# Designing a minibinder against a bacterial DUF1579 domain-containing protein

The most distinctive residue in this site is a phenylalanine on a target strand, an aromatic surface that several binder side chains share. An acidic glutamate sits near it, and a loop of small residues lies alongside. The target is a DUF1579 domain-containing protein from Bacteria, and the binder is a 92-residue helical minibinder. All structures and outcomes here are computed; nothing has been measured at the bench.

Target sequence: MTRILLITLLLIGAAMAQEPPVTTAVVPVTAAASDSLNPHLLPFKPYLNRTWKGTFAQEPGQALVTDISRWERILNGQAIRMTHSVDEGVYGGETILFWDPSLGSLVYYYFTTAGFFTHGTMSFNGDKWVAHEMVENNANGITEVRSTSEFLPDGTMQSVAEFLQNGQWVHGHTIRYVESPGSPLIFK

Starting binder sequence: GEEAKRLLEALFRLFDELEEMDPEEAEEVFEEVLSEEELEEILEELRNIPMSEEEREEALEKFSEYAKHYAHRNPKLHLVFARAYNAVIENQ

Predicted starting complex, target first:
């Protein structure tokens, strides 16, 4: 049902930018060190240093759950850190995303306020990106989860979660995020 | 203490049983067993009940396992256990 929603919440980007935001007048002879990224991370460049907000209701009549997420360039551009907090620190975490040349894939580690971590891979599929996580087997037969994210023309980002159960991909859920400048990332 | 031990043993027994169920069934049973008000009372008790270091370590480990288990399977239960973990962390 769930699941990759938490990883998906970390993987938002700014909607509407089809390419890196090169609208600033960049002097061609200088590359800003603070702006450079490993080539495999370049698709995320337009979305860095922006803040995103998603809301959803867990049950009819319950208060909405709000997630705030922000992405940053780290490690001289060799990685991206994606930080999120649900309801001002009720839950949250940080993901480090980087290129692993030995696998030929983007990989991530996601560390949480609930004392656990997960890891997986990420790939691009056209103008969408897909995060995959291997899940330890259990009685329900769920062995892998994935989320597919895309930017929508209206400036939002949509993520669709699916899980692999008994050899079949089953739809989980869909969530939308809007850019929310100035929303603070708050942890306890 | 013995109060904390009894509370934790009761909670672990219930939650270990829920882990064996389909996540949708587990959510339904959880809601049948605990009202929202009872859950808030349990979380407040976890924040305040005196715990030995051993009790604390076990609670953190178990609630982290439960939160991780439901992270992909059920958002409501996931957040319940994330809150329980945090309540134990706040019990300083």
């Amino acid at each position: 049902m769930t699941r990759i929603l938490l990883i998906t919440l970390l993987l938002i980007g700014a909607a509407m930018a089809q390419e890196p935001p090169v609208t600033t007048a960049v002097v061609p002879v200088t590359a800003a060190a603070s702006d450079s990224l490993n080539p495999h991370l370049l698709p995320f460049k337009p979305y860095l240093n922006r803040t995103w907000k998603g809301t959803f209701a867990q049950e009819p009549g319950q208060a909405l759950v709000t997630d705030i997420s922000r992405w940053e360039r780290i490690l001289n551009g060799q990685a991206i850190r994606m930080t999120h907090s649900v309801d001002e620190g009720v839950y949250g975490g940080e993901t480090i995303l980087f290129w692993d040349p030995s696998l030929g894939s983007l990989v991530y580690y996601y560390f949480t306020t609930a004392g656990f971590f997960t890891h997986g891979t990420m790939s691009f599929n056209g103008d969408k990106w897909v995060a995959h996580e291997m899940v330890e087997n259990n009685a329900n037969g769920i062995t892998e989860v994935r989320s597919t994210s895309e930017f929508l023309p209206d400036g939002t980002m949509q993520s669709v979660a699916e899980f692999l159960q008994n050899g079949q991909w089953v739809h989980g859920h869909t969530i939308r995020y809007v850019e929310s400048p100035g929303s603070p990332l708050i942890f306890k | 203490g013995e109060e904390a031990k009894r509370l934790l043993e009761a909670l672990f027994r219930l939650f270990d049983e829920l882990e064996e169920m389909d996540p949708e069934e587990a959510e339904e049973v959880f809601e049948e067993v605990l009202s929202e008000e009872e859950l808030e009372e349990i979380l407040e008790e976890l924040r305040n009940i005196p715990m030995s270091e051993e009790e604390r370590e076990e609670a953190l480990e178990k609630f982290s396992e439960y939160a991780k288990h439901y992270a992909h399977r059920n958002p409501k239960l996931h957040l319940v256990f994330a809150r329980a973990y945090n309540a134990v962390i706040e019990n300083q």

The phenylalanine is target Phe116. In the starting model, binder Ala67, Lys68 and His78 pack on it. Binder Leu79 and Ala82 cover target Tyr91, binder Tyr85 lies against the target loop Thr113-Ala114-Gly115, and binder His72 hydrogen-bonds to the acid, target Glu133. This design is the first current lead.

## H72D

Under the H72D variant, interaction with the target is predicted to be disfavoured. Binder residue 72 sits in the loop before helix 5. His72 hydrogen-bonds to target Glu133 and packs on target Val145. Asp72 keeps the Val145 contact but places a negative charge near Glu133, and repulsion between like charges probably explains the loss. The lead keeps His72.

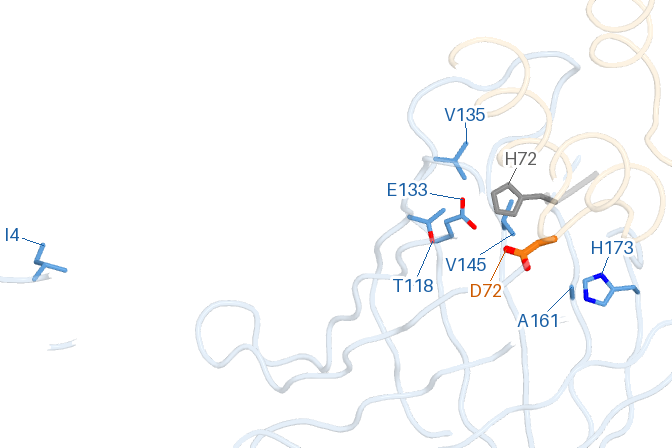
H72D, with the old side chain in gray, the new one in orange and target residues, including Glu133 and Val145, in blue. Each close-up shows one of several predicted models, with close polar atoms joined by dashes; a bond that most other predictions lack is treated as absent in the text.

## P23Q, H78Y and A82W

The combined P23Q, H78Y and A82W change seems to hurt, with a large predicted loss. Pro23, in helix 2, only grazes target Asn140 in the lead. His78 and Ala82, both in helix 5, pack on target Tyr91, and His78 also reaches Phe116. The variant has no reliable modelled placement, so its new contacts cannot be read. Two larger aromatic side chains may crowd the helix 5 face, but the three substitutions are not separated. None is carried forward.

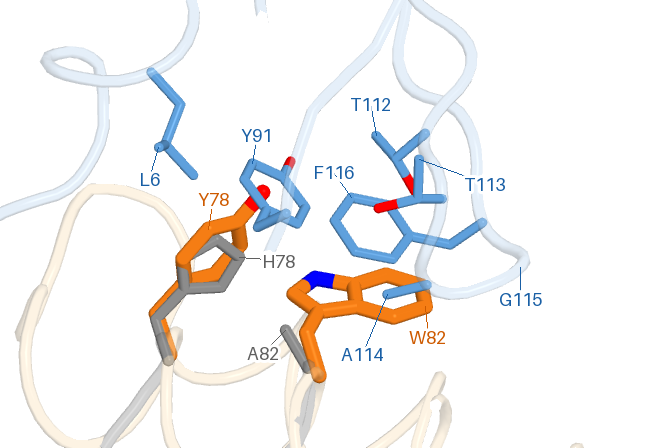
H78Y and A82W, laid onto the earlier design's pose, near target Tyr91, Ala114 and Phe116.

## L79V

Once L79V is introduced, the predicted interaction between this binder and the target weakens greatly. Leu79, in helix 5, packs on target Val65 and Tyr91. With valine, the model no longer settles on a dependable pose. Both side chains are hydrophobic, so the likelier problem is size: valine is shorter and may fill this contact poorly. Leu79 stays.

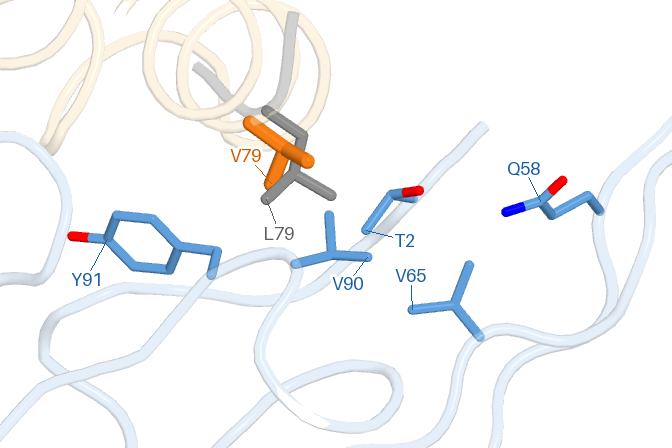
L79V beside target Val65, Val90 and Tyr91.

## P23Y, P75Q and K76N

Predicted binding with P23Y, P75Q and K76N holds at about the level of the current lead. Tyr23 gains a hydrogen bond to target Asn138 and packs on Ile142 and Phe163. Gln75, in helix 5 where proline had no steady contact, packs on target Phe56 and His173. Asn76 gives up the salt bridge between Lys76 and target Glu59, but hydrogen-bonds to target Gln58. The gains may offset the lost charge pairing, though the individual effects are unknown. The lead is unchanged.

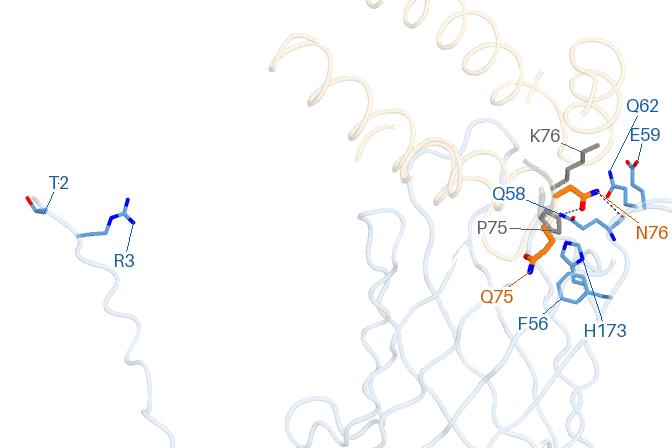
P75Q and K76N near target Phe56, Gln58, Glu59 and His173.

## E36Q

Assuming the binder acquires E36Q, the complex with the target is expected to be about as stable as before. Glu36, in helix 3, hydrogen-bonds to target Gln62; Gln36 makes no steady contact. That hydrogen bond therefore seems to contribute little to the prediction. Glu36 remains in the lead.

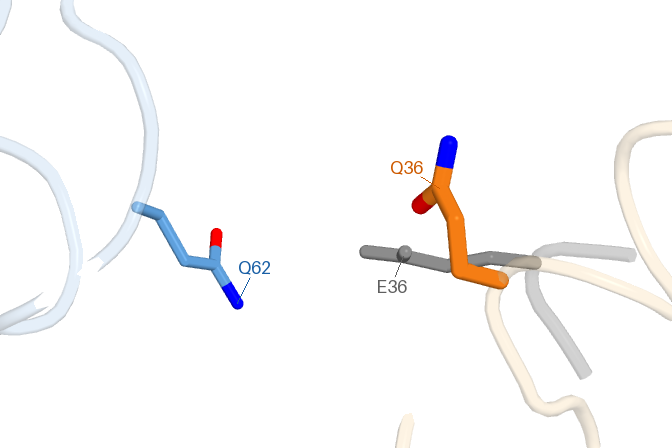
E36Q near target Gln62.

## Y85W

The Y85W variant of the binder is predicted to engage the target far less strongly than the current lead does. Tyr85, in helix 5, packs on target Thr113, Ala114 and Gly115. No trustworthy pose emerges with tryptophan. It retains aromatic character but is bulkier, so limited room against this loop is a plausible cause. Tyr85 is kept.

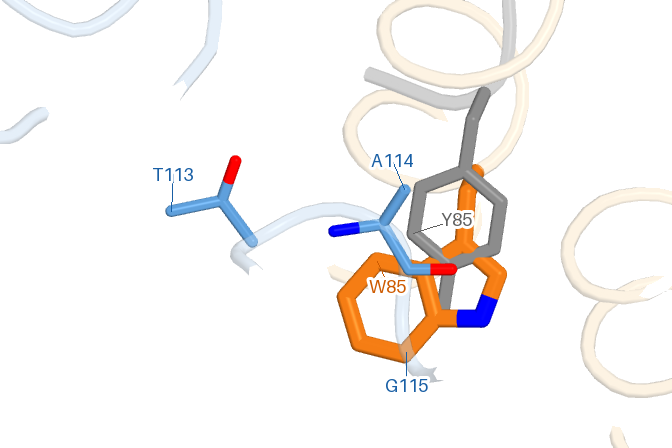
Y85W against target Thr113, Ala114 and Gly115.

## Y85T

Under the Y85T variant, interaction with the target is predicted to be strongly disfavoured. The starting contacts are the same three loop residues, and again the modelled placement is too uncertain to interpret. Threonine keeps a hydroxyl but lacks the ring, so it probably cannot cover the same surface. The lead still carries Tyr85.

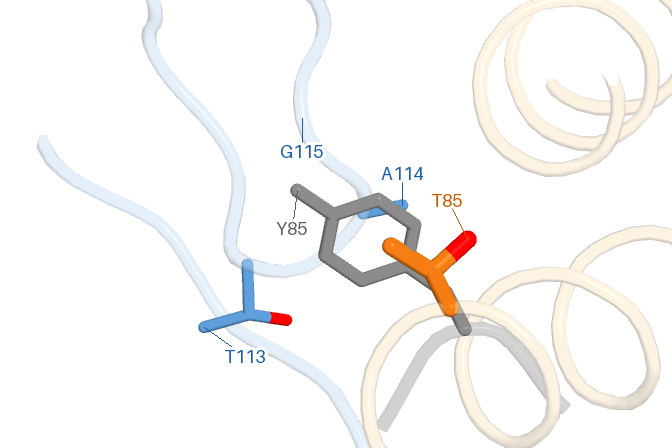
Y85T against target Thr113, Ala114 and Gly115.

## P75L

The P75L change seems to help in the prediction. Pro75, in helix 5, has no steady target contact, whereas Leu75 packs on target Thr2 and Leu5. Elsewhere, the hydrogen bond from the backbone of binder Met21 to target Asn140 disappears. The added hydrophobic contact probably outweighs that loss. P75L is carried forward into the new current lead.

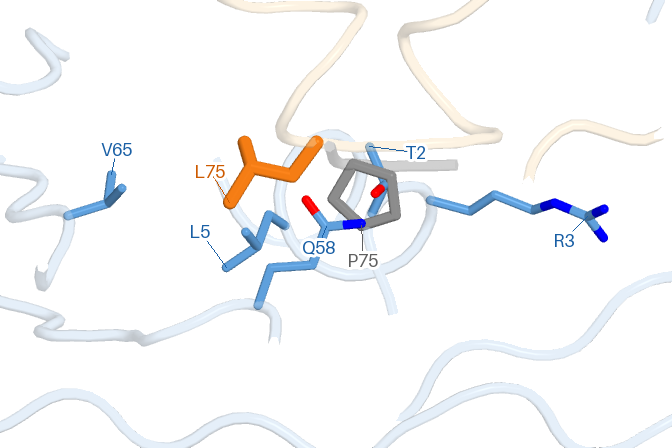
P75L near target Thr2, Leu5 and Val65.

## K68D

Once K68D is introduced, the predicted interaction between this binder and the target weakens greatly. Lys68, in helix 4, packs on target Phe116, and its side chain hydrogen-bonds to the backbone of target Phe117. Asp68 leaves the model without a confident arrangement. Aspartate is shorter and reverses the charge, so it is unlikely to replace lysine's combined role. Lys68 stays.

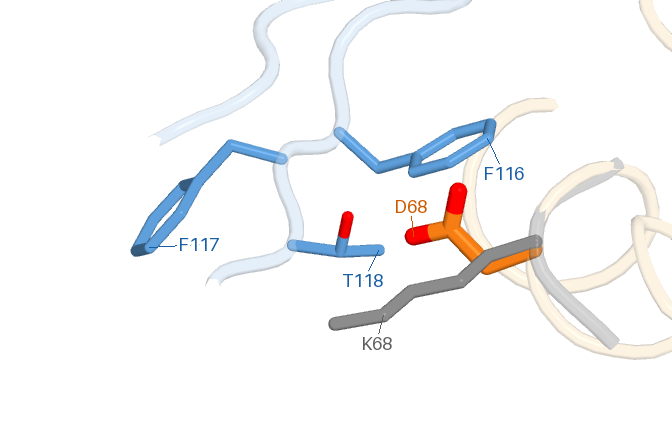
K68D, laid onto the earlier design's pose, near target Phe116, Phe117 and Thr118.

## H78L

Predicted binding with H78L improves. In the current lead, His78 packs on target Leu6, Tyr91 and Phe116; Leu78 keeps only Tyr91. The pose also shifts. Met21 regains its backbone hydrogen bond to target Asn140, binder Asp22 hydrogen-bonds to target Gln165, and Pro23 packs on target Phe163. In exchange, His72 loses hydrogen bonds to target Arg3 and Glu133, and Leu75 leaves target Leu5. Leucine is more hydrophobic than histidine, which may suit Tyr91, but the shift makes the cause uncertain. H78L joins P75L in the new lead.

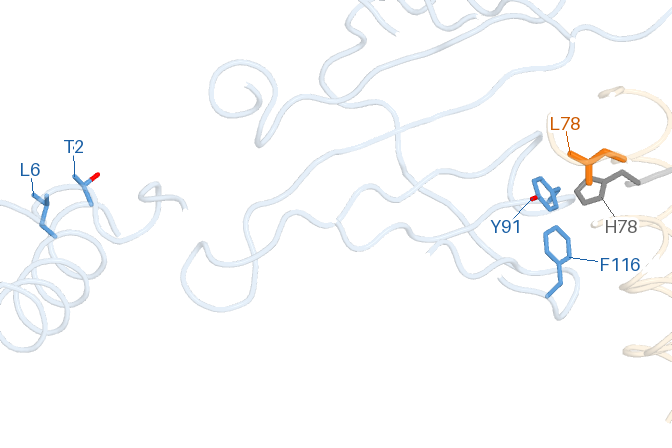
H78L near target Leu6, Tyr91 and Phe116.

## K68A

Assuming the binder acquires K68A, the complex with the target is expected to be less stable. In this lead, Lys68 packs on target Phe116 and Thr118 and hydrogen-bonds to the backbone of Phe117. Ala68 retains only the Phe116 contact. Its small side chain cannot make the hydrogen bond, a likely reason for the decline. Lysine is retained.

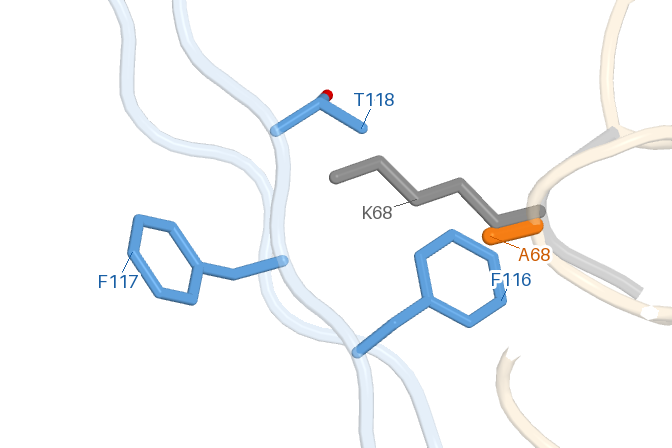
K68A near target Phe116, Phe117 and Thr118.

## E19K

The E19K variant of the binder is predicted to engage the target about as strongly as the current lead does. Glu19, in helix 1, lies at the margin and just grazes target Asn140. Lys19 does little more, brushing Ala139 and Asn140. With so little contact on either side, even a reversal of charge appears to matter little. Glu19 remains.

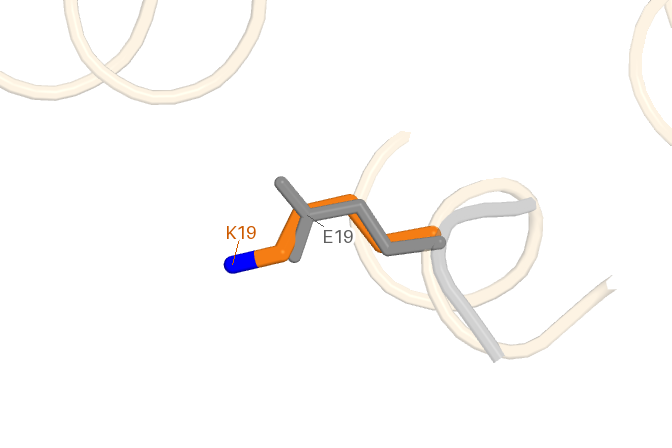
E19K, with no target residue close enough to be drawn.

## A67I

Under the A67I variant, interaction with the target is predicted to be disfavoured. Ala67, in helix 4, packs on target Phe116. Ile67 touches more, adding Tyr91 and Ala114, while binder Leu79 and Ala82 gain contact with target Val90. However, Met21 and Asp22 lose their hydrogen bonds to target Asn140 and Gln165, and Pro23 leaves Phe163. The extra bulk may disturb the fit farther away. Ala67 is kept.

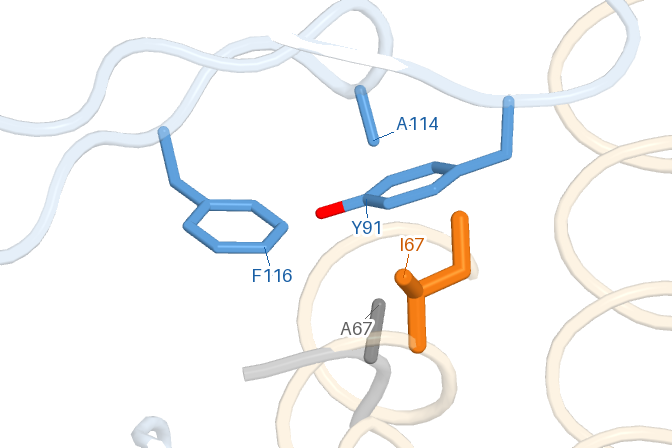
A67I near target Tyr91, Ala114 and Phe116.

## D22G, A71K and H72D

The combined D22G, A71K and H72D change seems to help in the prediction. All three positions lie in loops. Gly22 gives up the Asp22 hydrogen bond to target Gln165, while binder Glu20 gains a backbone hydrogen bond to target Asn140. Ala71 packs on target Phe116; Lys71 also covers Tyr110 and Thr118 and forms a salt bridge with Glu133. His72 has only marginal contacts in this lead, whereas Asp72 packs on Val145 but again sits near the like-charged Glu133. Lys71 may compensate for that repulsion, although the trio does not isolate its effect. All three substitutions enter the new lead.

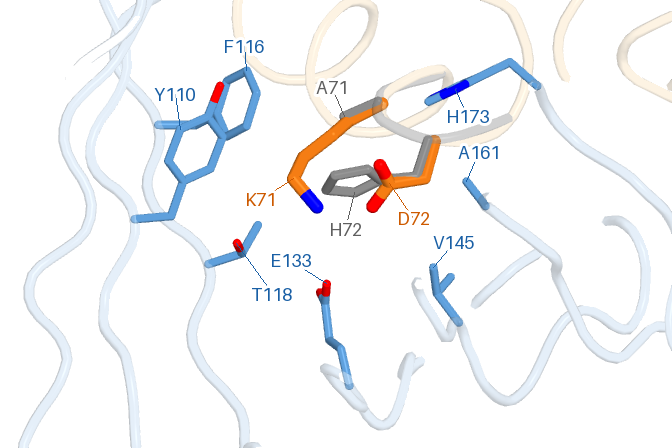
H72D and A71K near target Tyr110, Phe116, Glu133 and Val145.

## K68Q

Once K68Q is introduced, the predicted interaction between this binder and the target weakens. Gln68 still packs on target Phe116 but loses Thr118 and the hydrogen bond to the backbone of Phe117. Around it, Glu20 loses its bond to Asn140, and Asp72 and Leu75 exchange some contacts for others. Glutamine is polar but shorter and uncharged, and apparently does not replace lysine here. Lys68 stays.

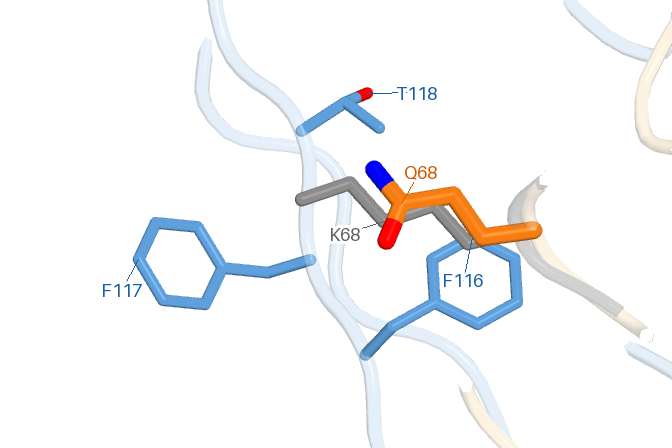
K68Q near target Phe116, Phe117 and Thr118.

## Y85L

Predicted binding with Y85L worsens greatly. Tyr85 packs on target Ala114 and Gly115 in this lead, and the leucine variant yields no pose that can be relied on. Leucine is hydrophobic but not aromatic, so greasiness alone seems insufficient at this position. Tyr85 is retained.

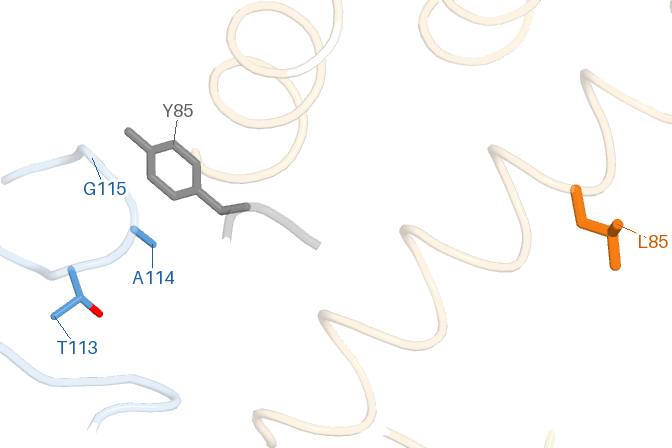
Y85L, laid onto the earlier design's pose, near target Thr113, Ala114 and Gly115.

## The resulting design

The overall best design carries D22G, A71K, H72D, P75L and H78L. It is predicted to bind far better than the starting design, with a confidently modelled interface.

Final binder sequence: GEEAKRLLEALFRLFDELEEMGPEEAEEVFEEVLSEEELEEILEELRNIPMSEEEREEALEKFSEYAKHYKDRNLKLLLVFARAYNAVIENQ

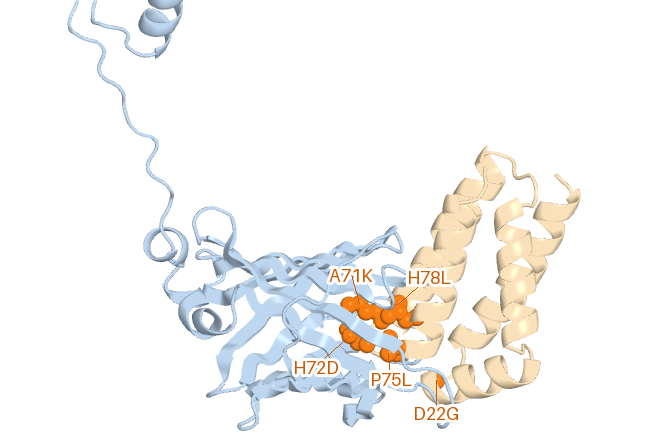
The whole final complex, with the target in pale blue, the binder in pale orange and the side chains that differ from the start as orange spheres.

## What this target wants from a binder

The predictions favor a binder built around target Phe116, Tyr91 and the Ala114-Gly115 loop. Position 85 wants tyrosine: tryptophan, threonine and leucine all fare far worse, which suggests a need for an aromatic ring of limited size. Position 68 wants lysine, which pairs contact on Phe116 with a hydrogen bond to the backbone of Phe117; alanine, glutamine and especially aspartate fall short. Position 67 favors small alanine over isoleucine.

Along helix 5, leucine is favored at 79 over shorter valine, at 75 over proline, and at 78 over histidine. Tyrosine at 78 and tryptophan at 82 appear only in a failed combination, so neither can be judged alone.

Near target Glu133, the sensible choice is a positive charge, as Lys71 provides. An added acid is a risk: H72D is unfavorable alone in the starting design, yet acceptable alongside A71K and D22G in a later lead. Which partner makes the difference remains unresolved. Positions 19 and 36 tolerate the changes tried, so they are poor places to seek large gains. The better investment is to protect Tyr85, Lys68 and Leu79, then add hydrophobic or positively charged contacts around them without crowding the helices.